Q: The target is a bacterial methyl-accepting chemotaxis protein: MSQTSVGLTADQVVSALGLPAAAMVNQRVPKKLLLENGAPTAADRKLIQDHIEAVTWVAALKPANVGVPDYQDAQRTYLELAVLSVVLQDLGATDPQSTKVHRIGELLHRAIPYPVLLVLQDGDRLFMSLCHIRWAQKETDKTVLDGEHLFAMLAPDAFRSAFLAALALNQQPRADLFALYQGWMDTVSAWQAAAVSGRFALSESPAQATERRAALHRCRELDAQIASLRSAASKEKQVARQVAVNLEIKALLADRQRIAANV

The starting nanobody, numbered sequentially, is: EVQLVESGGGLVQPGGSLRLSCAASGRTLDKLDMGWFRQAPGQEREFVALIIWFIGYADYSDSAKGRFTISRDNAKNTVYLQMNSLKPEDTGVYFCAAIDIYRGGKKYWGQGTQVTVSS

This is the structural model for those sequences.
């Protein structure tokens, strides 16, 4: 039997980044550090304890090993970027909407005081997660998330080769580490856009990237509203109310189609 | 704020070893990245080694790799640099640095300790 239909693995994504040998670290992150720095509730602690099998600090990208200057402004200092690989366990059927994986990604971005590209794997499901960070205003030893938490499941599709090629470090902006990290975020956004538009294309300007992300956000909101209404329609017993809900779904689908044409 | 005092420097023959210590006071080291820099006469201060606080990952300059080891002992509030296979090119004043990533990467420096490698 052919192996060509096998899904992406974390190793394939990490390899596609084209990281220099000097940046490789490959050191295990103890769960204790994650629990101490990133588990605000009992439910969060349980997610980390029960569903993270291993976290590996794969690489540390620094000016000296990638030739890209550090970045500093009033809100943050990016002295290095980190690439982490996460092996998850026991989630599949109990997390079909990937809500728990999304929360785990968020917790890791909060716990680790560096900008991180996360590659998370749960069986055949593969995810990428990125989020900018800034210093907390009132807490002297904490960072917080700044802006969008970019989270994507990497399902098999026709754009895989183009996406992996676009992830390469040498394809990213090199003005500074913030621009480089944003370039990775924009590449993942283009992957998400491809699922909506049917084509994989990198944004040609920061303005276009911003408009694309706004359109993707609106599509995501509409998809959530449509899913909620479909659930309500399946439980509705009155025919007239069921028809009204289905008409609302059709209107939202039309809006989604219009917005998706601009993705 | 944090005060750093280096010790352990001295005169050593090529191929010898030294262990530098950096004792911190005023603040614990447990959330600071710690490093060693060195400066030869007439030269700019250059990076030698860094250990980040979060995971304990250590990074080294090309000249230090394989010969030097940075470590930390949070209970003693002290950072070490084990220097083996010393060369005349390693001669200089060695400075301990603390880096506060939560304060814009603000650096705090020690006064330095002299290392001289000569026959």
């Amino acid at each position: 039997m052919s192996q060509t239909s096998v899904g992406l693995t974390a190793d394939q994504v990490v390899s596609a980044l084209g990281l220099p040998a000097a940046a490789m670290v490959n050191q295990r992150v103890p769960k204790k550090l994650l629990l101490e720095n990133g588990a605000p509730t009992a439910a969060d602690r349980k997610l980390i304890q029960d569903h993270i099998e291993a976290v590996t600090w794969v690489a540390a990208l620094k000016p000296a090993n990638v030739g890209v200057p550090d970045y500093q402004d009033a809100q943050r200092t990016y002295l290095e970027l980190a690439v982490l690989s996460v092996v998850l366990q026991d989630l599949g059927a109990t997390d079909p909407q990937s809500t728990k994986v999304h929360r785990i990604g968020e917790l890791l971005h909060r716990a680790i005081p560096y900008p991180v590209l996360l590659v998370l794997q749960d069986g055949d499901r593969l995810f990428m997660s990125l989020c900018h960070i800034r210093w907390a205003q009132k807490e002297t030893d904490k960072t917080v998330l700044d802006g969008e938490h970019l989270f994507a499941m990497l399902a098999p599709d026709a754009f895989r080769s183009a996406f992996l090629a676009a992830l390469a470090l040498n394809q990213q902006p090199r003005a500074d580490l913030f621009a480089l990290y944003q370039g990775w975020m924009d590449t993942v956004s283009a992957w998400q856009a491809a699922a909506v538009s049917g084509r994989f294309a990198l944004s040609e300007s920061p303005a276009q990237a911003t408009e694309r992300r706004a359109a993707l956000h609106r599509c995501r909101e509409l998809d959530a509203q449509i899913a909620s209404l479909r659930s309500a329609a399946s439980k509705e017993k009155q025919v007239a109310r069921q028809v009204a809900v289905n008409l609302e779904i059709k209107a939202l689908l039309a809006d989604r189609q219009r917005i998706a044409a601009n993705v | 704020e944090v005060q750093l005092v280096e010790s352990g420097g001295g005169l050593v023959q090529p191929g010898g070893s030294l262990r530098l210590s950096c004792a911190a006071s005023g603040r614990t080291l447990d959330k600071l990245d710690m490093g060693w820099f060195r400066q030869a006469p007439g030269q700019e201060r250059e990076f030698v080694a860094l250990i980040i606080w979060f995971i304990g990952y250590a990074d080294y300059s090309d000249s230090a790799k394989g010969r030097f080891t940075i470590s930390r002992d949070n209970a003693k509030n002290t950072v070490y640099l084990q220097m083996n296979s010393l060369k005349p090119e390693d001669t200089g004043v060695y400075f301990c640095a603390a880096i506060d990533i939560y304060r814009g990467g603000k650096k705090y420096w020690g006064q330095g300790t002299q290392v001289t490698v000569s026959s």

A: All structures and binding changes here are computed predictions, not measurements.

Q: The first step is M34A/I52N/I55Y. In CDR2, I55 lies against the target's Q27, V29 and W57, and I52 grazes its W57 and Y114. M34, in CDR1, has no steady contact. What happens?

A: Predicted affinity increases, and all three replacements carry forward. N52 hydrogen-bonds to target Y114, while Y55 keeps the W57 contact and bonds to target E80. These polar links may outweigh those lost elsewhere, including binder K31's salt bridge to target D141.

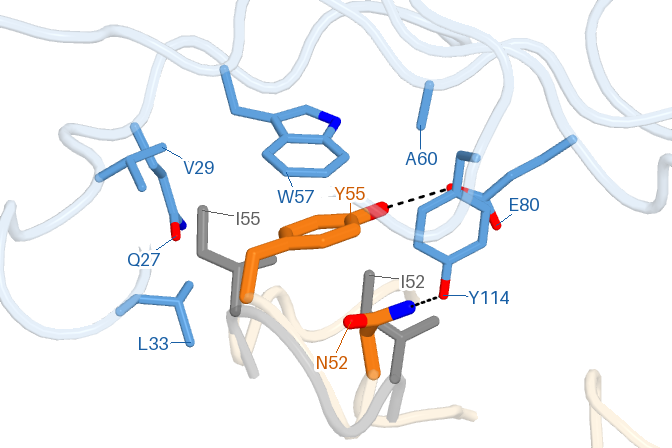
I55Y and I52N near target W57, E80 and Y114, with old side chains gray, new ones orange and target residues blue. Only one of the repeated predictions is pictured each time, with dashes for its possible hydrogen bonds; the text goes by what most predictions agree on, which may be fewer bonds.

Q: What about Y57F? This CDR2 tyrosine rests on the target's V25 and Q27.

A: The modelled interaction gets stronger, so F57 stays. It keeps both contacts and adds target W57. The hydroxyl had no hydrogen bond to the target, so a nonpolar ring probably suits this arrangement.

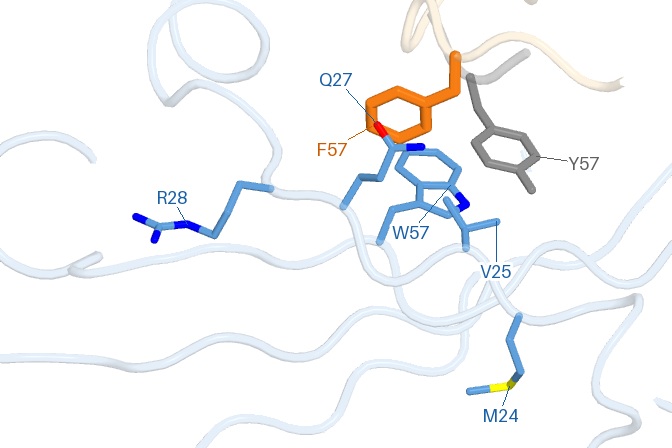
Y57F beside target V25, Q27 and W57.

Q: Next is F57V/Y102K/G104Y. F57 covers the target's V25, Q27 and W57. In CDR3, Y102 meets its W135, D141 and K142, and G104 skims T77 and L79.

A: This is predicted to bind far more weakly, with no reliable pose. Losing two contacting rings could be responsible, as could crowding at 104.

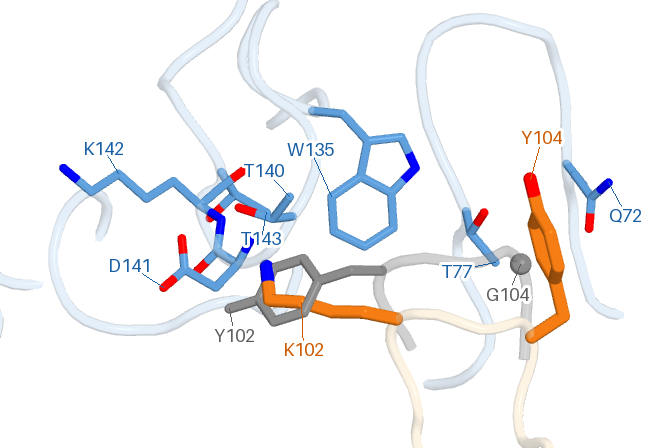
Y102K and G104Y near target T77, W135 and D141.

Q: And F54V/F57Q/I101V? F54 in CDR2 nestles among the target's L33, W57, I112, P113 and Y114. F57 lies on its V25, Q27 and W57, and I101 in CDR3 on L79, P113 and Y114.

A: Predicted affinity decreases sharply, and the binder's placement becomes uncertain. All three replacements remove hydrophobic surface, which this site probably needs.

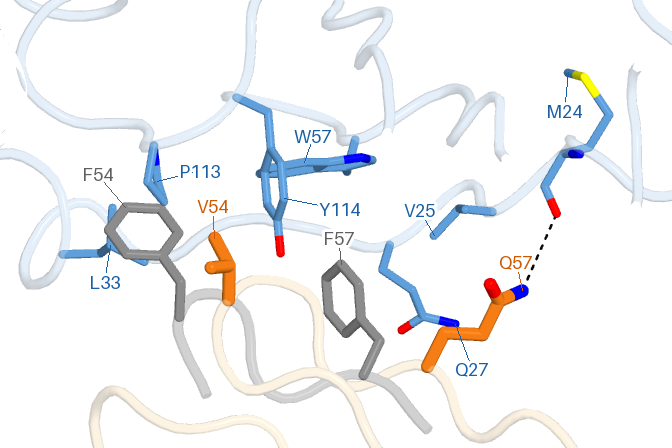
F54V and F57Q near target V25, L33 and W57.

Q: How does R27K/N52S/Y55L fare? R27 in CDR1 brushes target D141, N52 bonds to target Y114, and Y55 to target E80.

A: It is predicted to bind much worse, and no convincing complex emerges. Leucine cannot bond to E80, and serine may be too short to reach Y114.

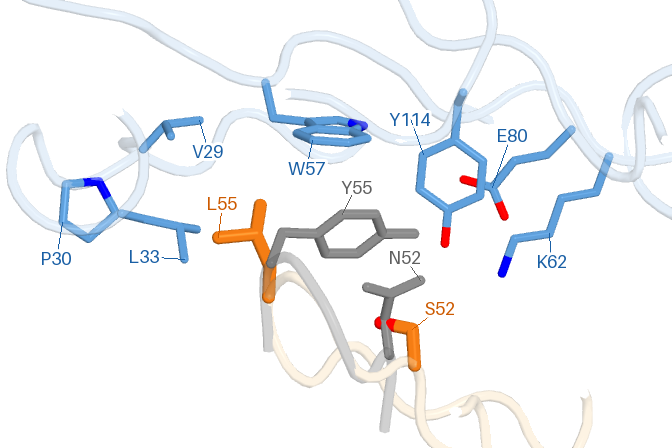
Y55L and N52S near target W57, E80 and Y114.

Q: What does Y55I do alone? Besides bonding to target E80, Y55 leans on the target's W57 and Y114.

A: The modelled interaction gets much weaker. I55 touches the target's V29 and W57, but neither it nor binder F57 can bond to E80, which may leave that carboxylate without a partner.

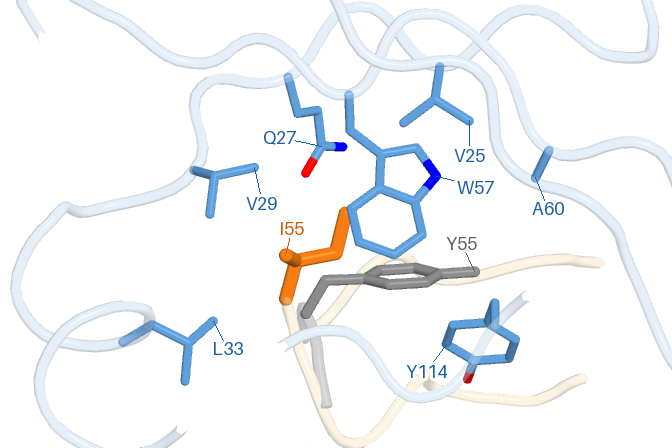
Y55I beside target V29, W57 and Y114.

Q: Then comes Y55I/F57Y/Y102L. Y55 holds target E80, F57 sits on the target's V25, Q27 and W57, and Y102 on its W135, D141 and K142.

A: This combination is predicted to bind more tightly and becomes the best design so far. Y57 now hydrogen-bonds to the target's E80 and K62, L102 meets its P113, W135 and D141, and binder W53 gains a bond to Y114. Tyrosine 57 plausibly takes over E80, making isoleucine acceptable at 55, although L102 may contribute too.

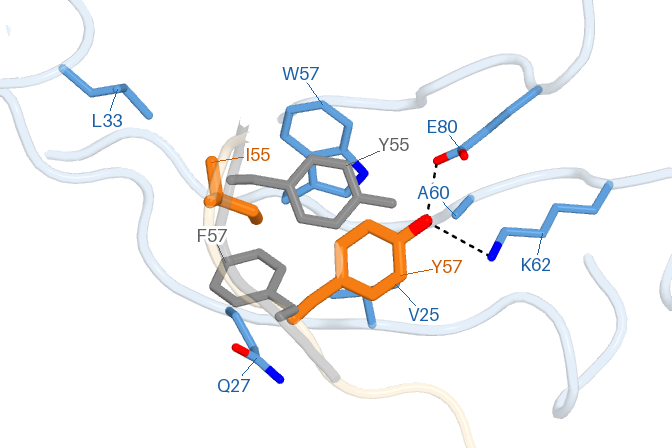
F57Y and Y55I near target W57, K62 and E80.

Q: What about W53Y? This CDR2 tryptophan rests on target P113 and bonds to target Y114.

A: Predicted affinity decreases. Y53 only grazes those residues, and binder F54 loses target L33. The larger indole, with its NH donor, seems to fit better.

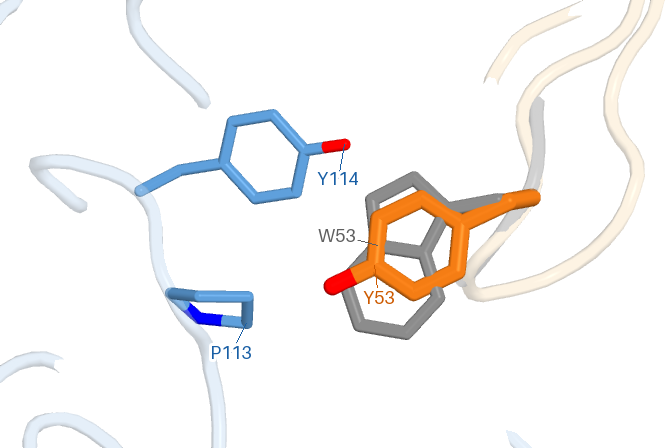
W53Y beside target P113 and Y114.

Q: Consider L50P/F54Y/I101L. L50 in CDR2 skims target K62, F54 fills the hollow around the target's L33, W57 and I112, and I101 touches its L79.

A: The step is predicted to destabilize the complex greatly, leaving no dependable pose. Proline may distort the binder's strand, or the added hydroxyl may be unwelcome in the hydrophobic hollow.

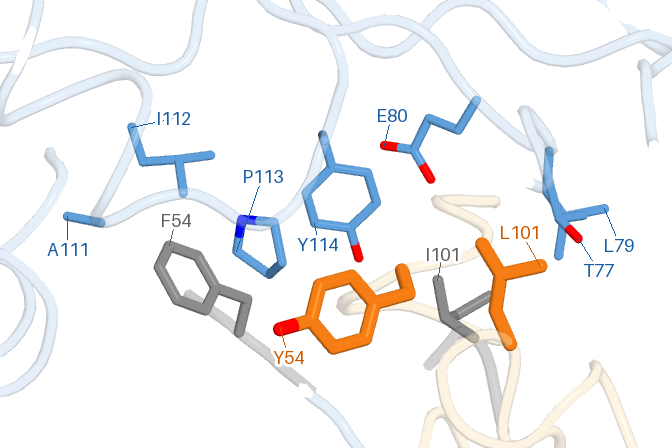
F54Y and I101L, overlaid on the earlier pose, near target L79, I112 and P113.

Q: And F54P/Y57H/G105E? F54 occupies that hollow, Y57 bonds to the target's K62 and E80, and G105 in CDR3 grazes its L79.

A: It is predicted to bind far worse, again without a trustworthy placement. Proline probably cannot replace the ring's packing, and histidine has less reach than tyrosine.

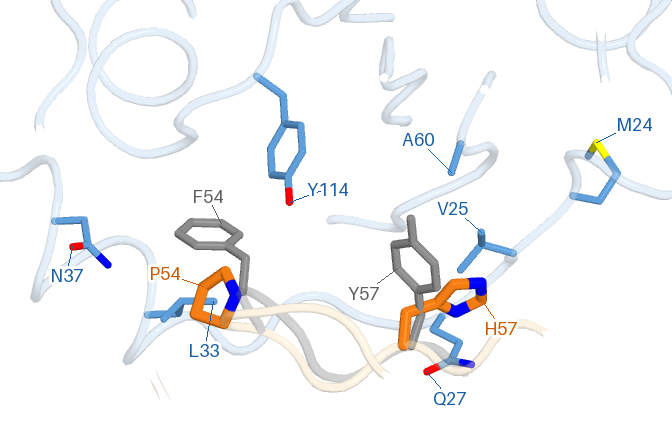
F54P and Y57H, overlaid on the earlier pose, near target V25, L33 and Y114.

Q: What follows from I55L/Y57S/L102Y? I55 touches the target's V29 and W57, Y57 its V25, A60, K62 and E80, and L102 its P113, W135 and D141.

A: Predicted affinity decreases steeply. L55 keeps the same partners and Y102 makes broad contact, but S57, though bonded to K62, loses V25, A60 and E80. Binder N52 and W53 also release Y114, suggesting that CDR2 has loosened.

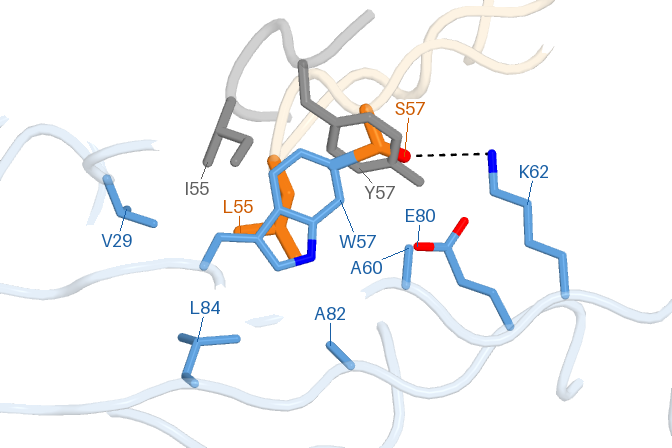
Y57S and I55L near target V29, K62 and E80.

Q: Next is L32F/I101T/L102F. L32 in CDR1 has no lasting contact, I101 touches target L79, and L102 the target's P113, W135 and D141.

A: These replacements are predicted to stabilize the complex and are kept. T101 retains L79, F102 lies along the target's D141 and K142, and binder K31 bonds to D141's backbone. F32 stays out of contact. A better fit around D141 is possible, but no replacement can be singled out.

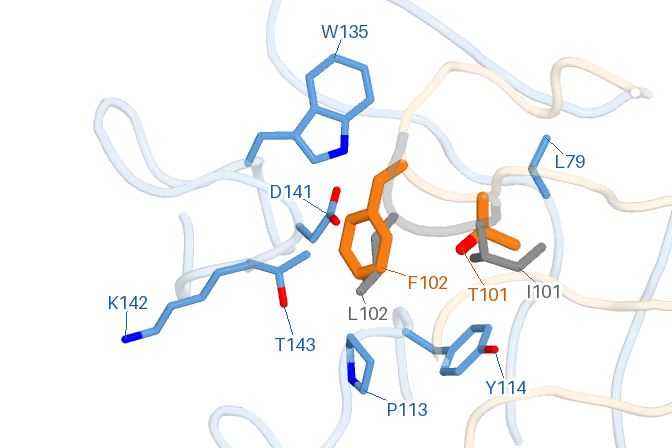
L102F and I101T near target L79, D141 and K142.

Q: How about T101W/G104Q/G105F? T101 sits on target L79, which both glycines only brush.

A: The modelled interaction gets weaker. W101 moves to target Y114 and F105 covers the target's T77, L79 and W135, yet binder K31 loses its D141 bond and Y57 its K62 bond. The bulk may shift the binder.

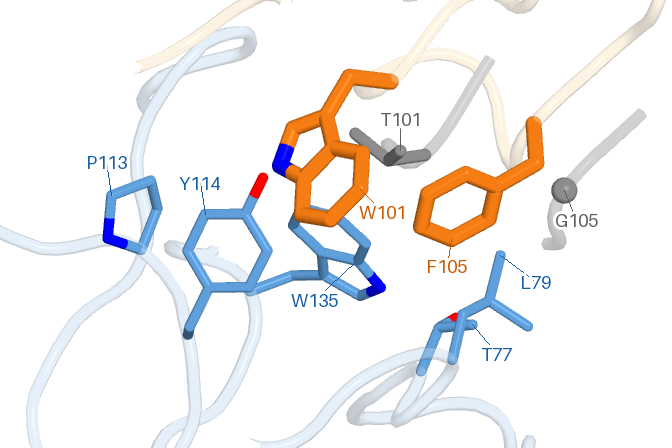
T101W and G105F near target L79, Y114 and W135.

Q: What does Y57W do? The tyrosine lies on the target's V25 and A60 and bonds to its K62 and E80.

A: It is predicted to bind much more weakly. The tryptophan still meets V25 and A60 and adds target Q27, but both hydrogen bonds vanish. Extra ring surface apparently cannot replace the hydroxyl.

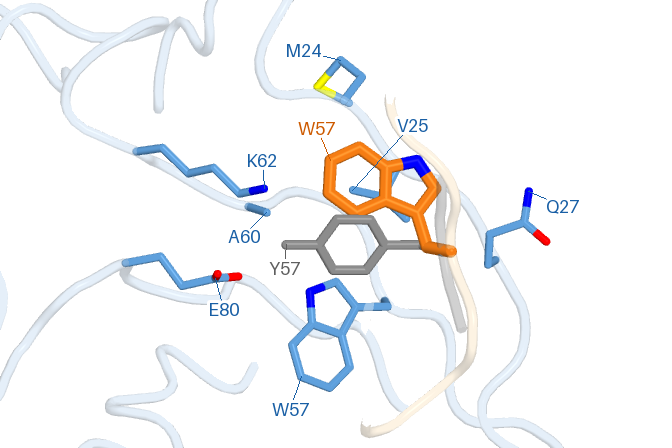
Y57W beside target V25, K62 and E80.

Q: And I55M/D59N/T101K? I55 touches the target's V29 and W57 and bonds through its backbone to Q27. D59 in CDR2 grazes target K62, and T101 touches target L79.

A: Predicted affinity decreases greatly. M55 keeps the packing but loses the Q27 bond, N59 bonds to K62 while binder Y57 releases it, and K101 leaves L79 for the target's P113 and Y114. The new links probably fail to compensate.

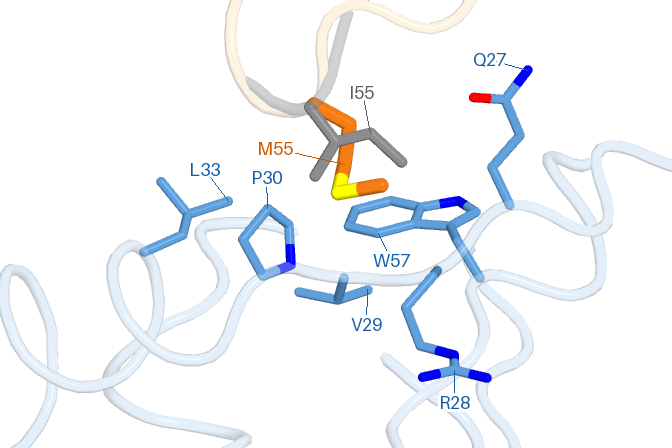
I55M beside target Q27, V29 and W57.

Q: What about D33W/L50D/F102I? D33 in CDR1 sits near the like-charged target E80, L50 skims target K62, and F102 lies on the target's D141 and K142.

A: The modelled interaction gets far weaker. W33 finds no steady partner, D50 forms a salt bridge with K62, and I102 keeps both contacts. However, binder Y57 loses its K62 bond, and W53 and F54 lose their hold on Y114, which may cost more.

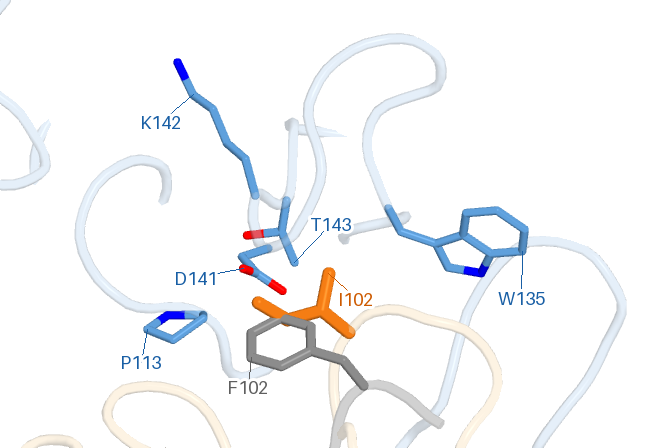
F102I beside target D141, K142 and T143.

Q: Which design is best overall?

A: The one made by L32F/I101T/L102F, which has a confidently modelled interface and is predicted to bind far better than the start: EVQLVESGGGLVQPGGSLRLSCAASGRTLDKFDAGWFRQAPGQEREFVALINWFIGYADYSDSAKGRFTISRDNAKNTVYLQMNSLKPEDTGVYFCAAIDTFRGGKKYWGQGTQVTVSS

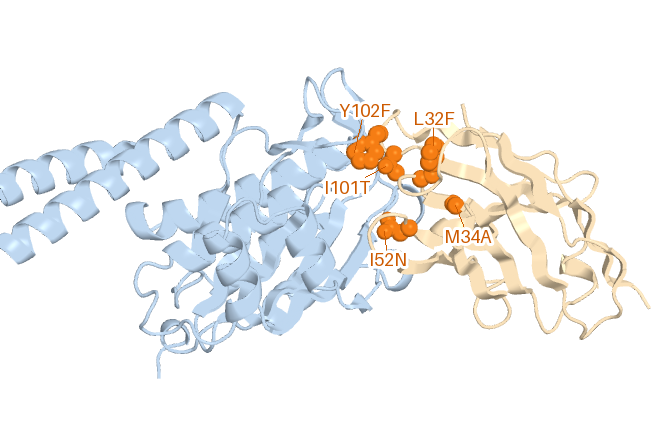
The final complex, with the target pale blue, the binder pale orange and side chains differing from the start as orange spheres.

Q: What does this target want from a binder?

A: The predictions favor a hydrophobic CDR2 core with well-placed hydrogen bonds. F54 fills the hollow by the target's L33, W57 and I112, though it was never replaced alone. W53 and N52 bond to target Y114. Target E80 seems to want a tyrosine hydroxyl, from Y55 alongside F57 or from Y57 alongside I55, where it also reaches target K62. In CDR3, a modest side chain at 101 meets target L79, and phenylalanine at 102 lies by the target's D141 and K142.

The predictions disfavor tyrosine at 53, tryptophan at 57 and isoleucine at 55 paired with F57. Less certainly, since these came in combinations, avoid small residues at 54 or 57, bulk at 101, 104 and 105, and new partners for target K62 that displace binder Y57.